# Designing a minibinder against a GNAT family N-acetyltransferase

Target, a GNAT family N-acetyltransferase: MNIQLKVVTRENWEDALKLQVKDNQTKFVPSVAVSLAKVYIKPDGDAVEYQPFAIYNGDLMVGFVMHAVVKETTDMYWINGFIIDQKQQGNGYGKAALQESIYLIKNTFKACKEIRLTVHKDNISAKKLYESYGFQPLGHDYDGEEVYRLFV

Starting binder: MSVEDFVRKYMSLEEVEKLLEYALKSIAALPEFRGEAERLLARIRAARSWSEFKKLVREVRRLIAEVDAELGAFAPYHYFYRRR

The predicted pose of the binder on its target:
Amino acid sequence: MNIQLKVVTRENWEDALKLQVKDNQTKFVPSVAVSLAKVYIKPDGDAVEYQPFAIYNGDLMVGFVMHAVVKETTDMYWINGFIIDQKQQGNGYGKAALQESIYLIKNTFKACKEIRLTVHKDNISAKKLYESYGFQPLGHDYDGEEVYRLFV
Amino acid sequence: MSVEDFVRKYMSLEEVEKLLEYALKSIAALPEFRGEAERLLARIRAARSWSEFKKLVREVRRLIAEVDAELGAFAPYHYFYRRR
């Protein structure tokens, strides 16, 4: 297993659009196309910087993750739009990619003291993944989304 | 990498239009959003001016925010704005 995050570029963005979650997961996460569109559209305002990555195992693209950050904050570093392709699930790639995301955020943003994400309350498998890495709920629910954090 | 660096370096306006079409196609697969997504998709394909395209981008932005709220794919904007 050789999991790497590579910036989404002109060379790989159309391949990233082909990534699909399982049919029963589509209600929990937007498509890669929607996540990439946020980079251009900036639906969360100009202060939020979106950094999209394709997840590779060696030369094979297996997933997508985006970092949504507000620089120089302690707690506005979000892992967003995280998917593993349906054909690649069950191989430990999700946990390895989550580790790489955390390392990249921590090493890039020295002010960061915690990393956050949201997860749909009914997405039990994603909750188990995040908890297995040490994410803990903040204790508030927001329109059916639970906020989790990892202190770094 | 900044948002603007990604867009400026890696995507032409034509490529952005193509990306928005893919996004709208994926949203149209969701029954509650299908009608609006298909109408916006048709309008993007028919757009003939920069002014028309900019209006459509704003409408797509609003639709994506609604989809994020419905899917529970919380964006930082929803967290910052709706944190009460």

Every structure here is computed, and every outcome comes from comparing predictions rather than measurements.

## Trial 1

The replacement is A to V at position 73, a binder loop residue resting on target P30. With valine in place, binding is expected to stay about level with the starting design, which remains the running best. Valine meets the same proline and finds no new partner.

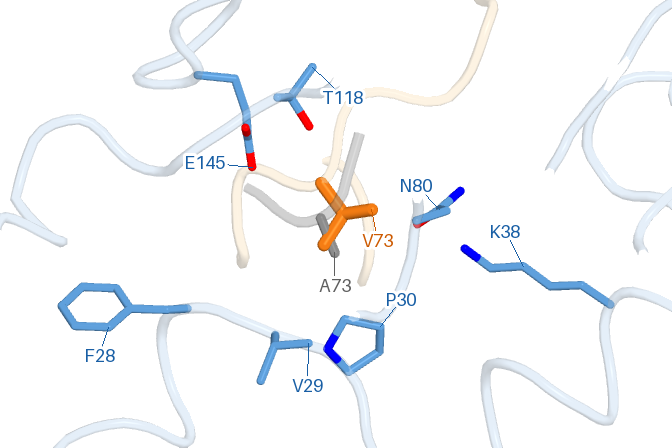
A to V at position 73 near target P30, K38 and E145, with the old side chain gray, the new one orange and target residues blue. Dashes in these pictures mark polar contacts in a single prediction; the description keeps to bonds found in a majority of the models.

## Trial 2

The binder takes A to I at position 65, in helix 4, where alanine has no consistent target contact. The thing to know is that this greatly strengthens the predicted interaction, making a new running best. Isoleucine reaches target P43, probably covering a nonpolar surface that alanine is too short for. In helix 1, binder F6 also meets target R10, and binder R8 hydrogen-bonds to the backbone of target Y40.

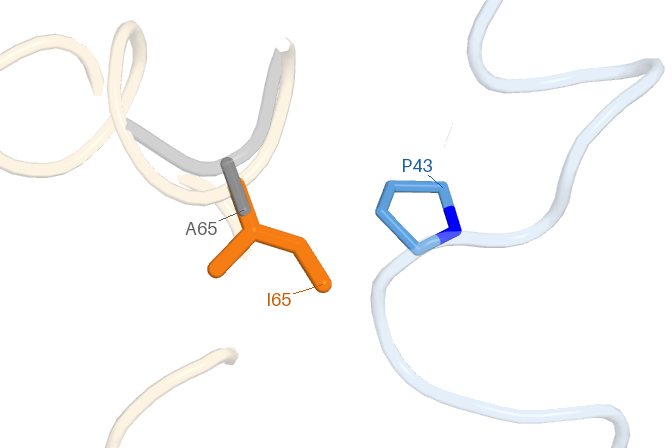
A to I at position 65 beside target P43.

## Trial 3

This trial pairs K to F at position 18 with L to A at position 71. The helix 2 lysine lies on target W13 and salt-bridges E14; the helix 4 leucine touches target K27 and P30. Built from the running best, the variant is predicted to be much the weaker binder and is dropped. Phenylalanine keeps W13 but loses the salt bridge, while alanine only grazes the target. Either loss could matter.

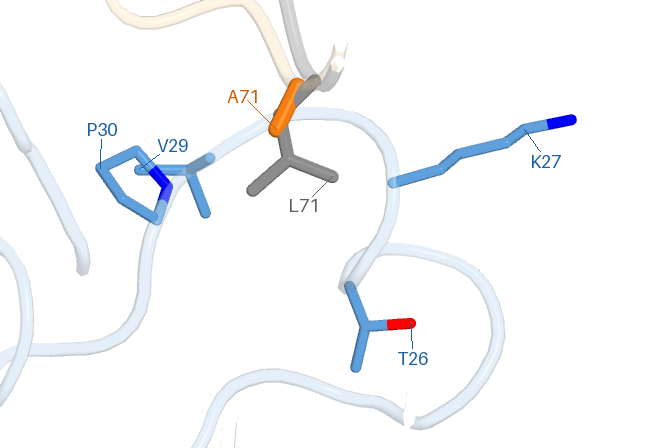
L to A at position 71 near target K27, V29 and P30.

## Trial 4

Two binder loops change: L to F at position 30, which has no regular target partner, and A to S at position 73, against target P30. In predicted binding, the pair roughly matches the running best and is not kept. Phenylalanine brushes target T26 and K27. Serine retains P30 and hydrogen-bonds to target K38, with no evident net benefit.

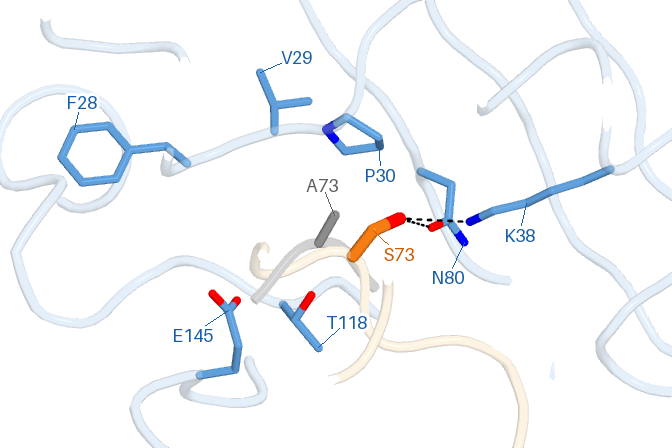
A to S at position 73 near target P30 and K38.

## Trial 5

Next is P to H at position 76, in binder helix 5, where proline sits against target D44 and W78. There is reason to expect binding neither much stronger nor much weaker, so proline stays. Histidine hydrogen-bonds to D44 but leaves W78, plausibly an even trade.

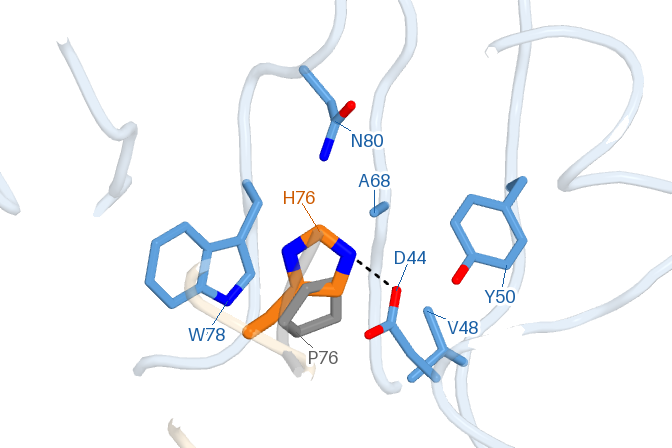
P to H at position 76 near target D44 and W78.

## Trial 6

Binder helix 2 takes K to N at position 18 and L to F at position 20. The lysine engages target W13 and E14, while the leucine skims target A37 and I41. Once both are replaced, binding is expected to stay about level, and the running best stands. Asparagine loses the lysine's contacts, and phenylalanine settles against target A37, Y40 and I41. The effects may cancel, or both may be small.

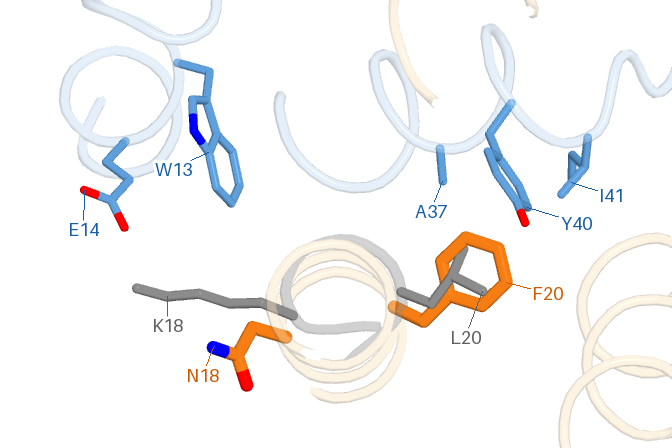
L to F at position 20 and K to N at position 18, with target W13, E14, A37, Y40 and I41.

## Trial 7

Here we have V to S at position 3 and H to Y at position 78. The helix 1 valine contacts target V7 and P52; the histidine has no settled partner. This pair strengthens the predicted interaction and becomes the running best. Serine lies against target V8 and P52 and hydrogen-bonds to their backbones, while binder E4 gains a bond to the backbone of target Y50. Tyrosine makes no lasting contact, which points toward the small hydroxyl at position 3, though neither replacement is tested alone.

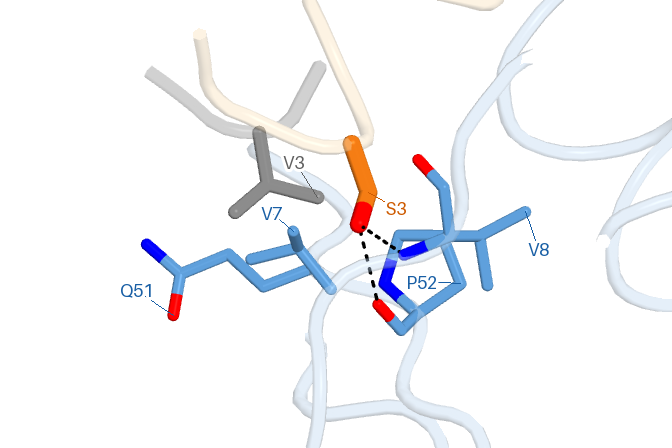
V to S at position 3 near target V7, V8 and P52.

## Trial 8

The replacements are L to T at position 71, A to S at position 73 and F to G at position 74. On the target, the leucine touches K27 and P30, the alanine V29 and P30, and the phenylalanine A68, W78 and N80. Made from the running best, this variant is modelled as about an equal binder and is set aside. All three new residues make only glancing contact. Helix 5 may compensate, since binder F80 gains target V48 and V70, and binder Y81 gains target D44.

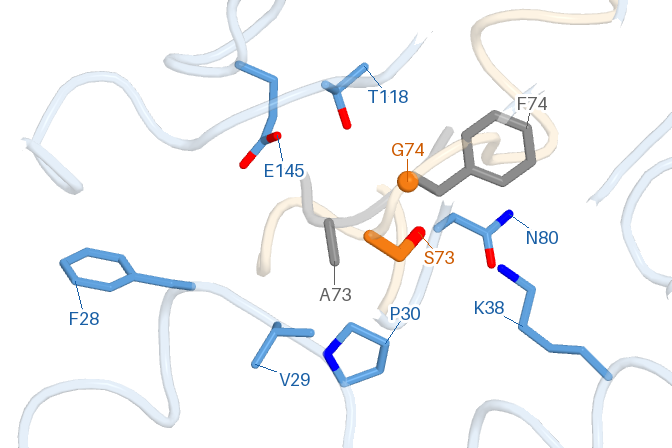
A to S at position 73 and F to G at position 74, near target P30, K38 and N80.

## Trial 9

This trial combines D to S at position 68, A to E at position 73 and F to G at position 74. The aspartate salt-bridges target K38 but sits near acidic target D44. The alanine touches target V29 and P30, and the phenylalanine target A68, W78 and N80. The set is predicted to outperform the running best and takes its place.

Serine hydrogen-bonds to K38, and glutamate takes over the salt bridge, lies against target P30 and N80, and bonds to the backbone of target G81. Binder E73 and G74 both make backbone hydrogen bonds to target E145. Moving the negative charge probably satisfies K38 with less repulsion from D44, but the credit belongs to the set.

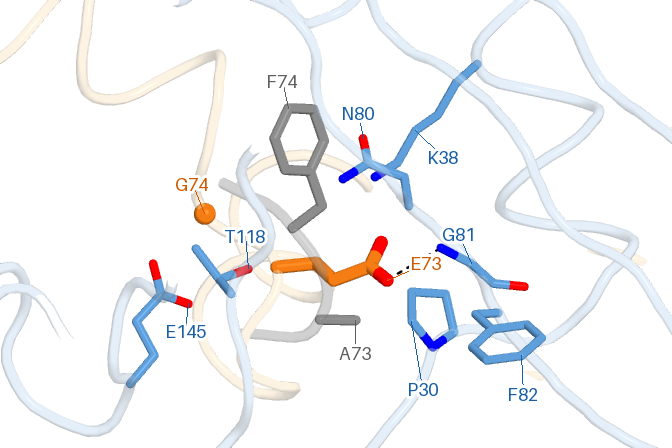
A to E at position 73 and F to G at position 74, with target K38, N80, G81 and E145.

## Trial 10

The binder takes M to I at position 11 and E to S at position 70. The loop methionine rests on target W13; the glutamate just reaches target K27 and H120. With these replacements, binding is expected to decrease, so neither is kept. Serine remains peripheral, while isoleucine loses W13 and only brushes target R10. A shorter, branched side chain may be unable to follow methionine to the tryptophan.

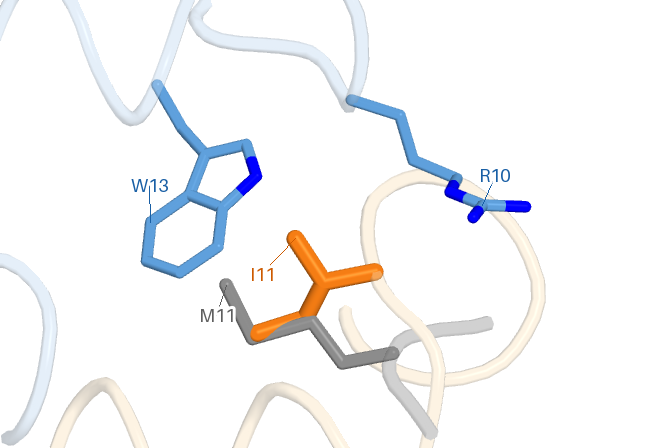
M to I at position 11 near target R10 and W13.

## Trial 11

K to V at position 18 removes the lysine that contacts target W13 and E14. This leaves the predicted interaction essentially alone, and lysine stays. Valine keeps W13 without the salt bridge. That bridge therefore seems dispensable, shifting suspicion in trial 3 toward the alanine at position 71 or the phenylalanine's bulk.

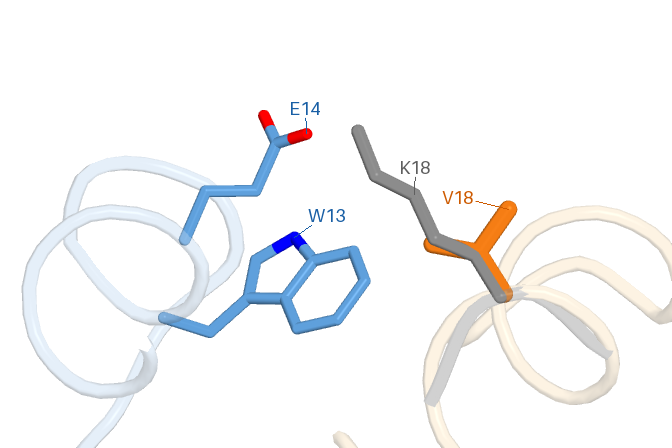
K to V at position 18 beside target W13 and E14.

## Trial 12

Three starting residues return: S to V at position 3, S to D at position 68 and Y to H at position 78. In the running best, the serines hydrogen-bond to the target's P52 backbone and K38 respectively, and the tyrosine now touches target Y142 and E145. The resulting variant is predicted to be the weaker binder and is dropped. Valine contacts target V7, Q51 and P52 without the hydrogen bond, aspartate salt-bridges K38, and histidine keeps only Y142. The lost backbone bond may matter, as may a second acid near binder E73.

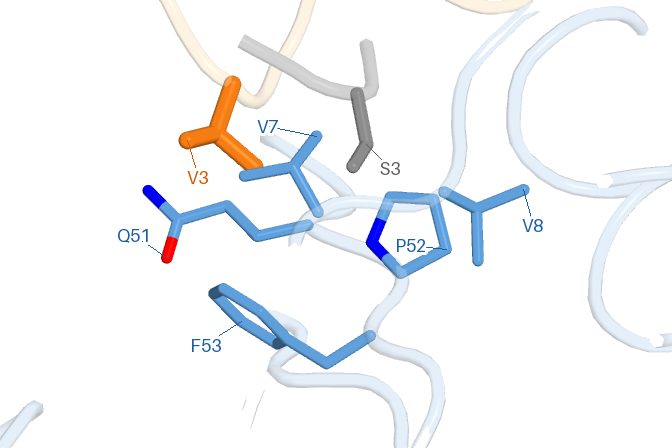
S to V at position 3 near target V7, Q51 and P52.

## Trial 13

Y to D at position 78 replaces the ring lying against target Y142 and E145. In computed binding, the variant about matches the running best, which stands. Aspartate still touches Y142, though it brings like charge near E145 and binder Y79 loses Y142. An aromatic side chain appears unnecessary here.

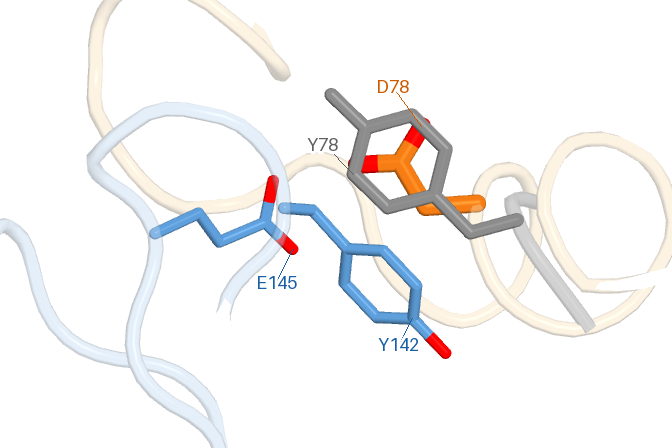
Y to D at position 78 beside target Y142 and E145.

## Trial 14

F to L at position 80 changes a helix 5 residue resting on target V48 and M76. There is reason to expect little change in binding, and phenylalanine stays. Leucine keeps only M76, while binder R61 and Y81 gain hydrogen bonds to the backbones of target K42 and D44. A smaller hydrophobic residue seems adequate, perhaps helped by those bonds.

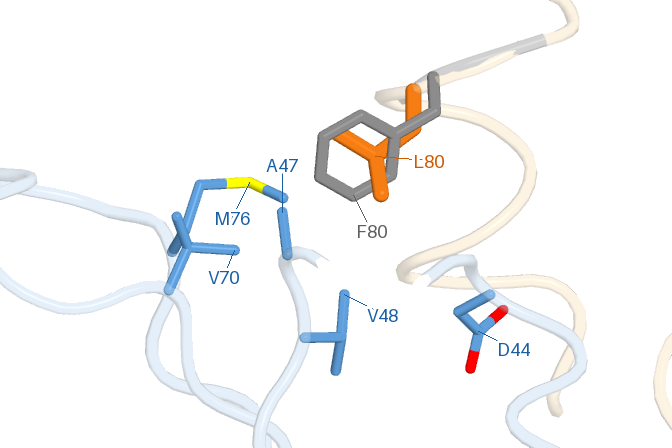
F to L at position 80 near target V48 and M76.

## Trial 15

Binder helix 4 takes V to I at position 60 and L to I at position 71. The valine touches target I41, and the leucine target K27, V29 and P30. With both in place, binding is expected to stay roughly level, so neither carries forward. The isoleucines retain those partners, and position 71 adds target F28. Such conservative replacements probably cover much the same surface.

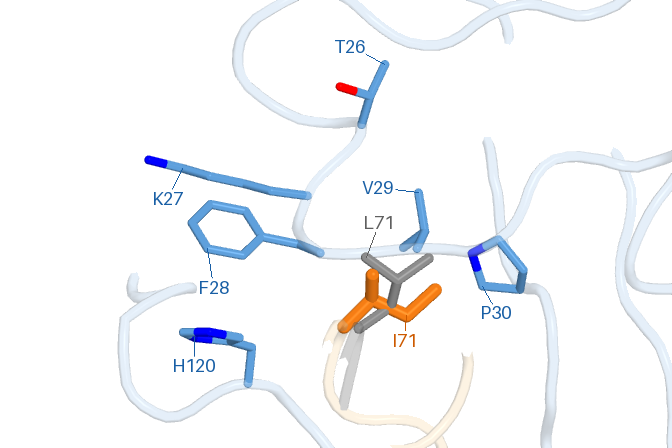
L to I at position 71 near target K27, F28, V29 and P30.

## Trial 16

Next come L to M at position 71 and E to A at position 73. The leucine lies on target K27, V29 and P30; the glutamate links target K38, G81 and E145 and touches P30 and N80. The pair weakens the predicted interaction and is discarded. Methionine keeps the leucine's partners, but alanine manages only P30 and a backbone hydrogen bond to K38. Binder S68 and G74 also lose their hydrogen bonds to the target. This suggests that glutamate organizes its neighbourhood, although methionine may share the cost.

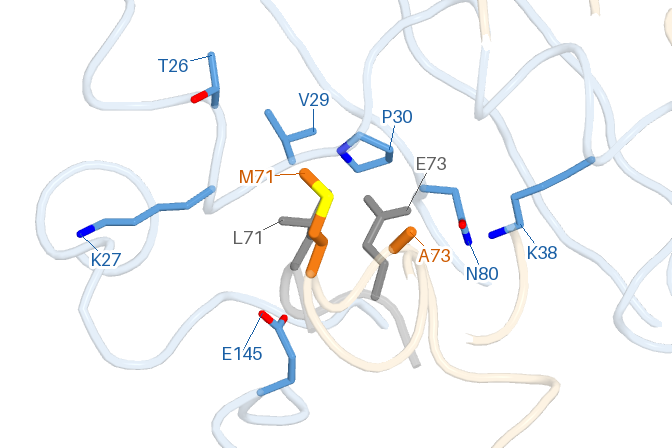
E to A at position 73 and L to M at position 71, with target K27, P30, K38 and E145.

## Trial 17

The replacements are E to R at position 15, P to I at position 76 and F to R at position 80. On the target, the glutamate salt-bridges R10 and touches W13, the proline meets D44, V48, A68 and W78, and the phenylalanine meets V48 and M76. Built from the running best, this variant is predicted to bind more weakly and is not kept. Binder R15 retains W13 but faces the like charge of R10, isoleucine holds only D44 and W78, and binder R80 hardly engages. Repulsion and reduced nonpolar contact could both contribute.

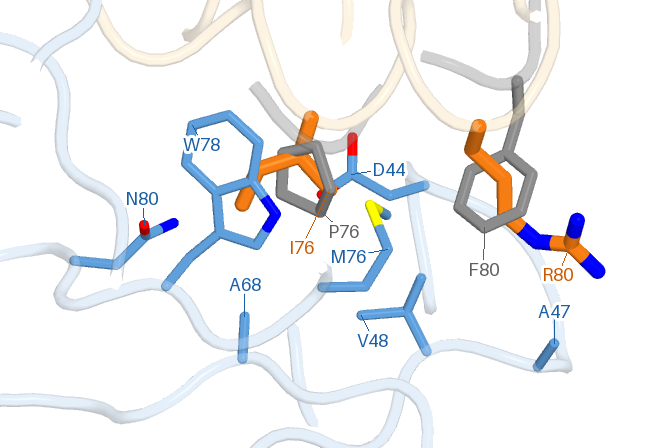
P to I at position 76 and F to R at position 80, near target D44, V48, M76 and W78.

## Trial 18

L to Y at position 19 alters a helix 2 residue nestled among target W13, A33, L36 and A37. In predicted binding, it falls far below the running best, so leucine stays. Tyrosine keeps only W13 and L36, and binder F6, M11 and E15 all lose W13. The larger, more polar side chain probably fits poorly and disturbs the cluster around that tryptophan.

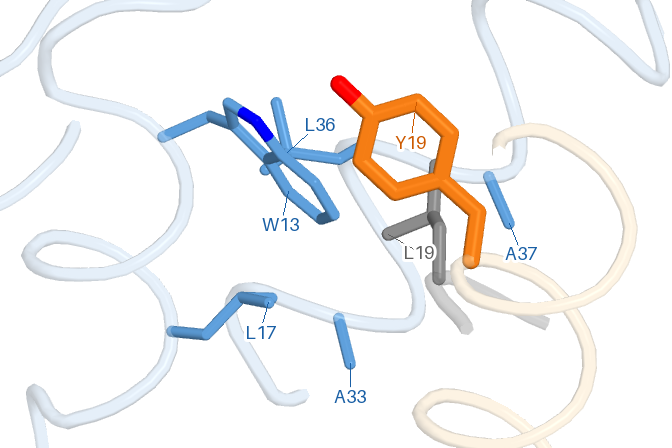
L to Y at position 19 among target W13, A33, L36 and A37.

## Trial 19

This trial makes I to P at position 64, L to V at position 71 and F to N at position 80. On the target, the isoleucine contacts V34 and K38, the leucine K27, V29 and P30, and the phenylalanine V48 and M76. There is reason to expect much weaker binding, and the running best stands. The binder shifts on the target, proline and valine lose regular contact, and asparagine only skims target W78 and H140. Binder S68 loses its bond to target K38, and binder E73 and G74 lose theirs to target E145. Proline may distort helix 4, though its effect is not isolated.

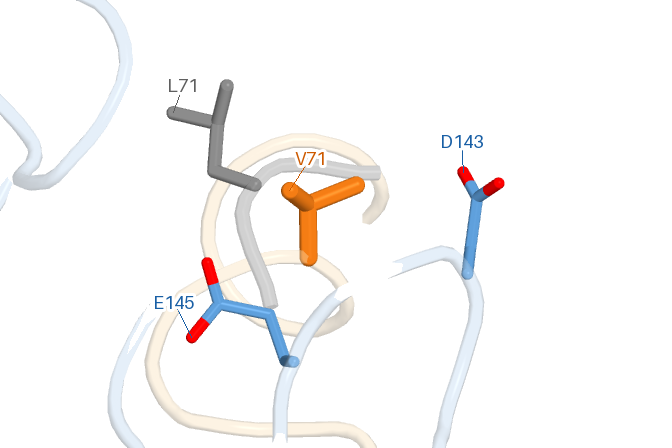
L to V at position 71 near target D143 and E145, with the old binder overlaid on the new pose.

## The best design

The best design comes from trial 9: MSSEDFVRKYMSLEEVEKLLEYALKSIAALPEFRGEAERLLARIRAARSWSEFKKLVREVRRLIIEVSAELGEGAPYYYFYRRR

It carries S3, I65, S68, E73, G74 and Y78 as its changes. It is predicted to bind far better than the start, with a confidently modelled interface.

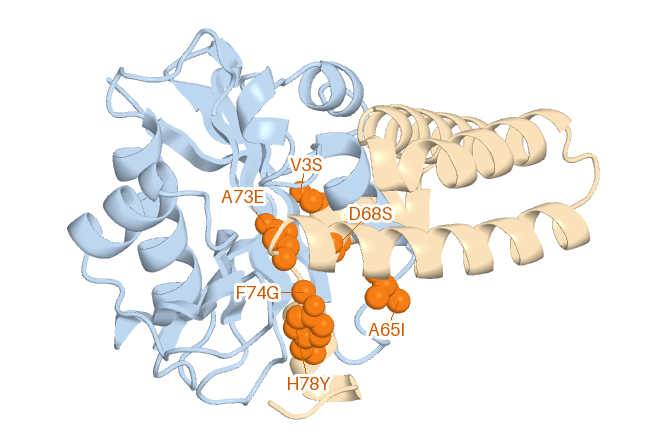
The whole final complex, with the target pale blue, the binder pale orange and side chains that differ from the start as orange spheres.

## What this target wants

The predictions favor well-fitted nonpolar side chains around target W13 and along the stretch from A33 to P43. The clearest cases are binder L19 and I65, each tested by a single replacement. Combined replacements also support keeping binder M11 and I64, and leucine or isoleucine at position 71, though threonine there is tolerated in one combination.

Among polar contacts, they favor binder S68, E73 and G74 together around target K38 and E145, a serine at position 3 that bonds to the target backbone, and probably an acid at position 15 facing target R10. Binder positions 18 and 78 are more permissive, and position 80 accepts leucine as well as phenylalanine.

The predictions argue most directly against tyrosine at position 19. With less certainty about individual causes, they also disfavor proline within helix 4, positive charge facing target R10, alanine in place of binder L71 or E73, and polar residues at position 80.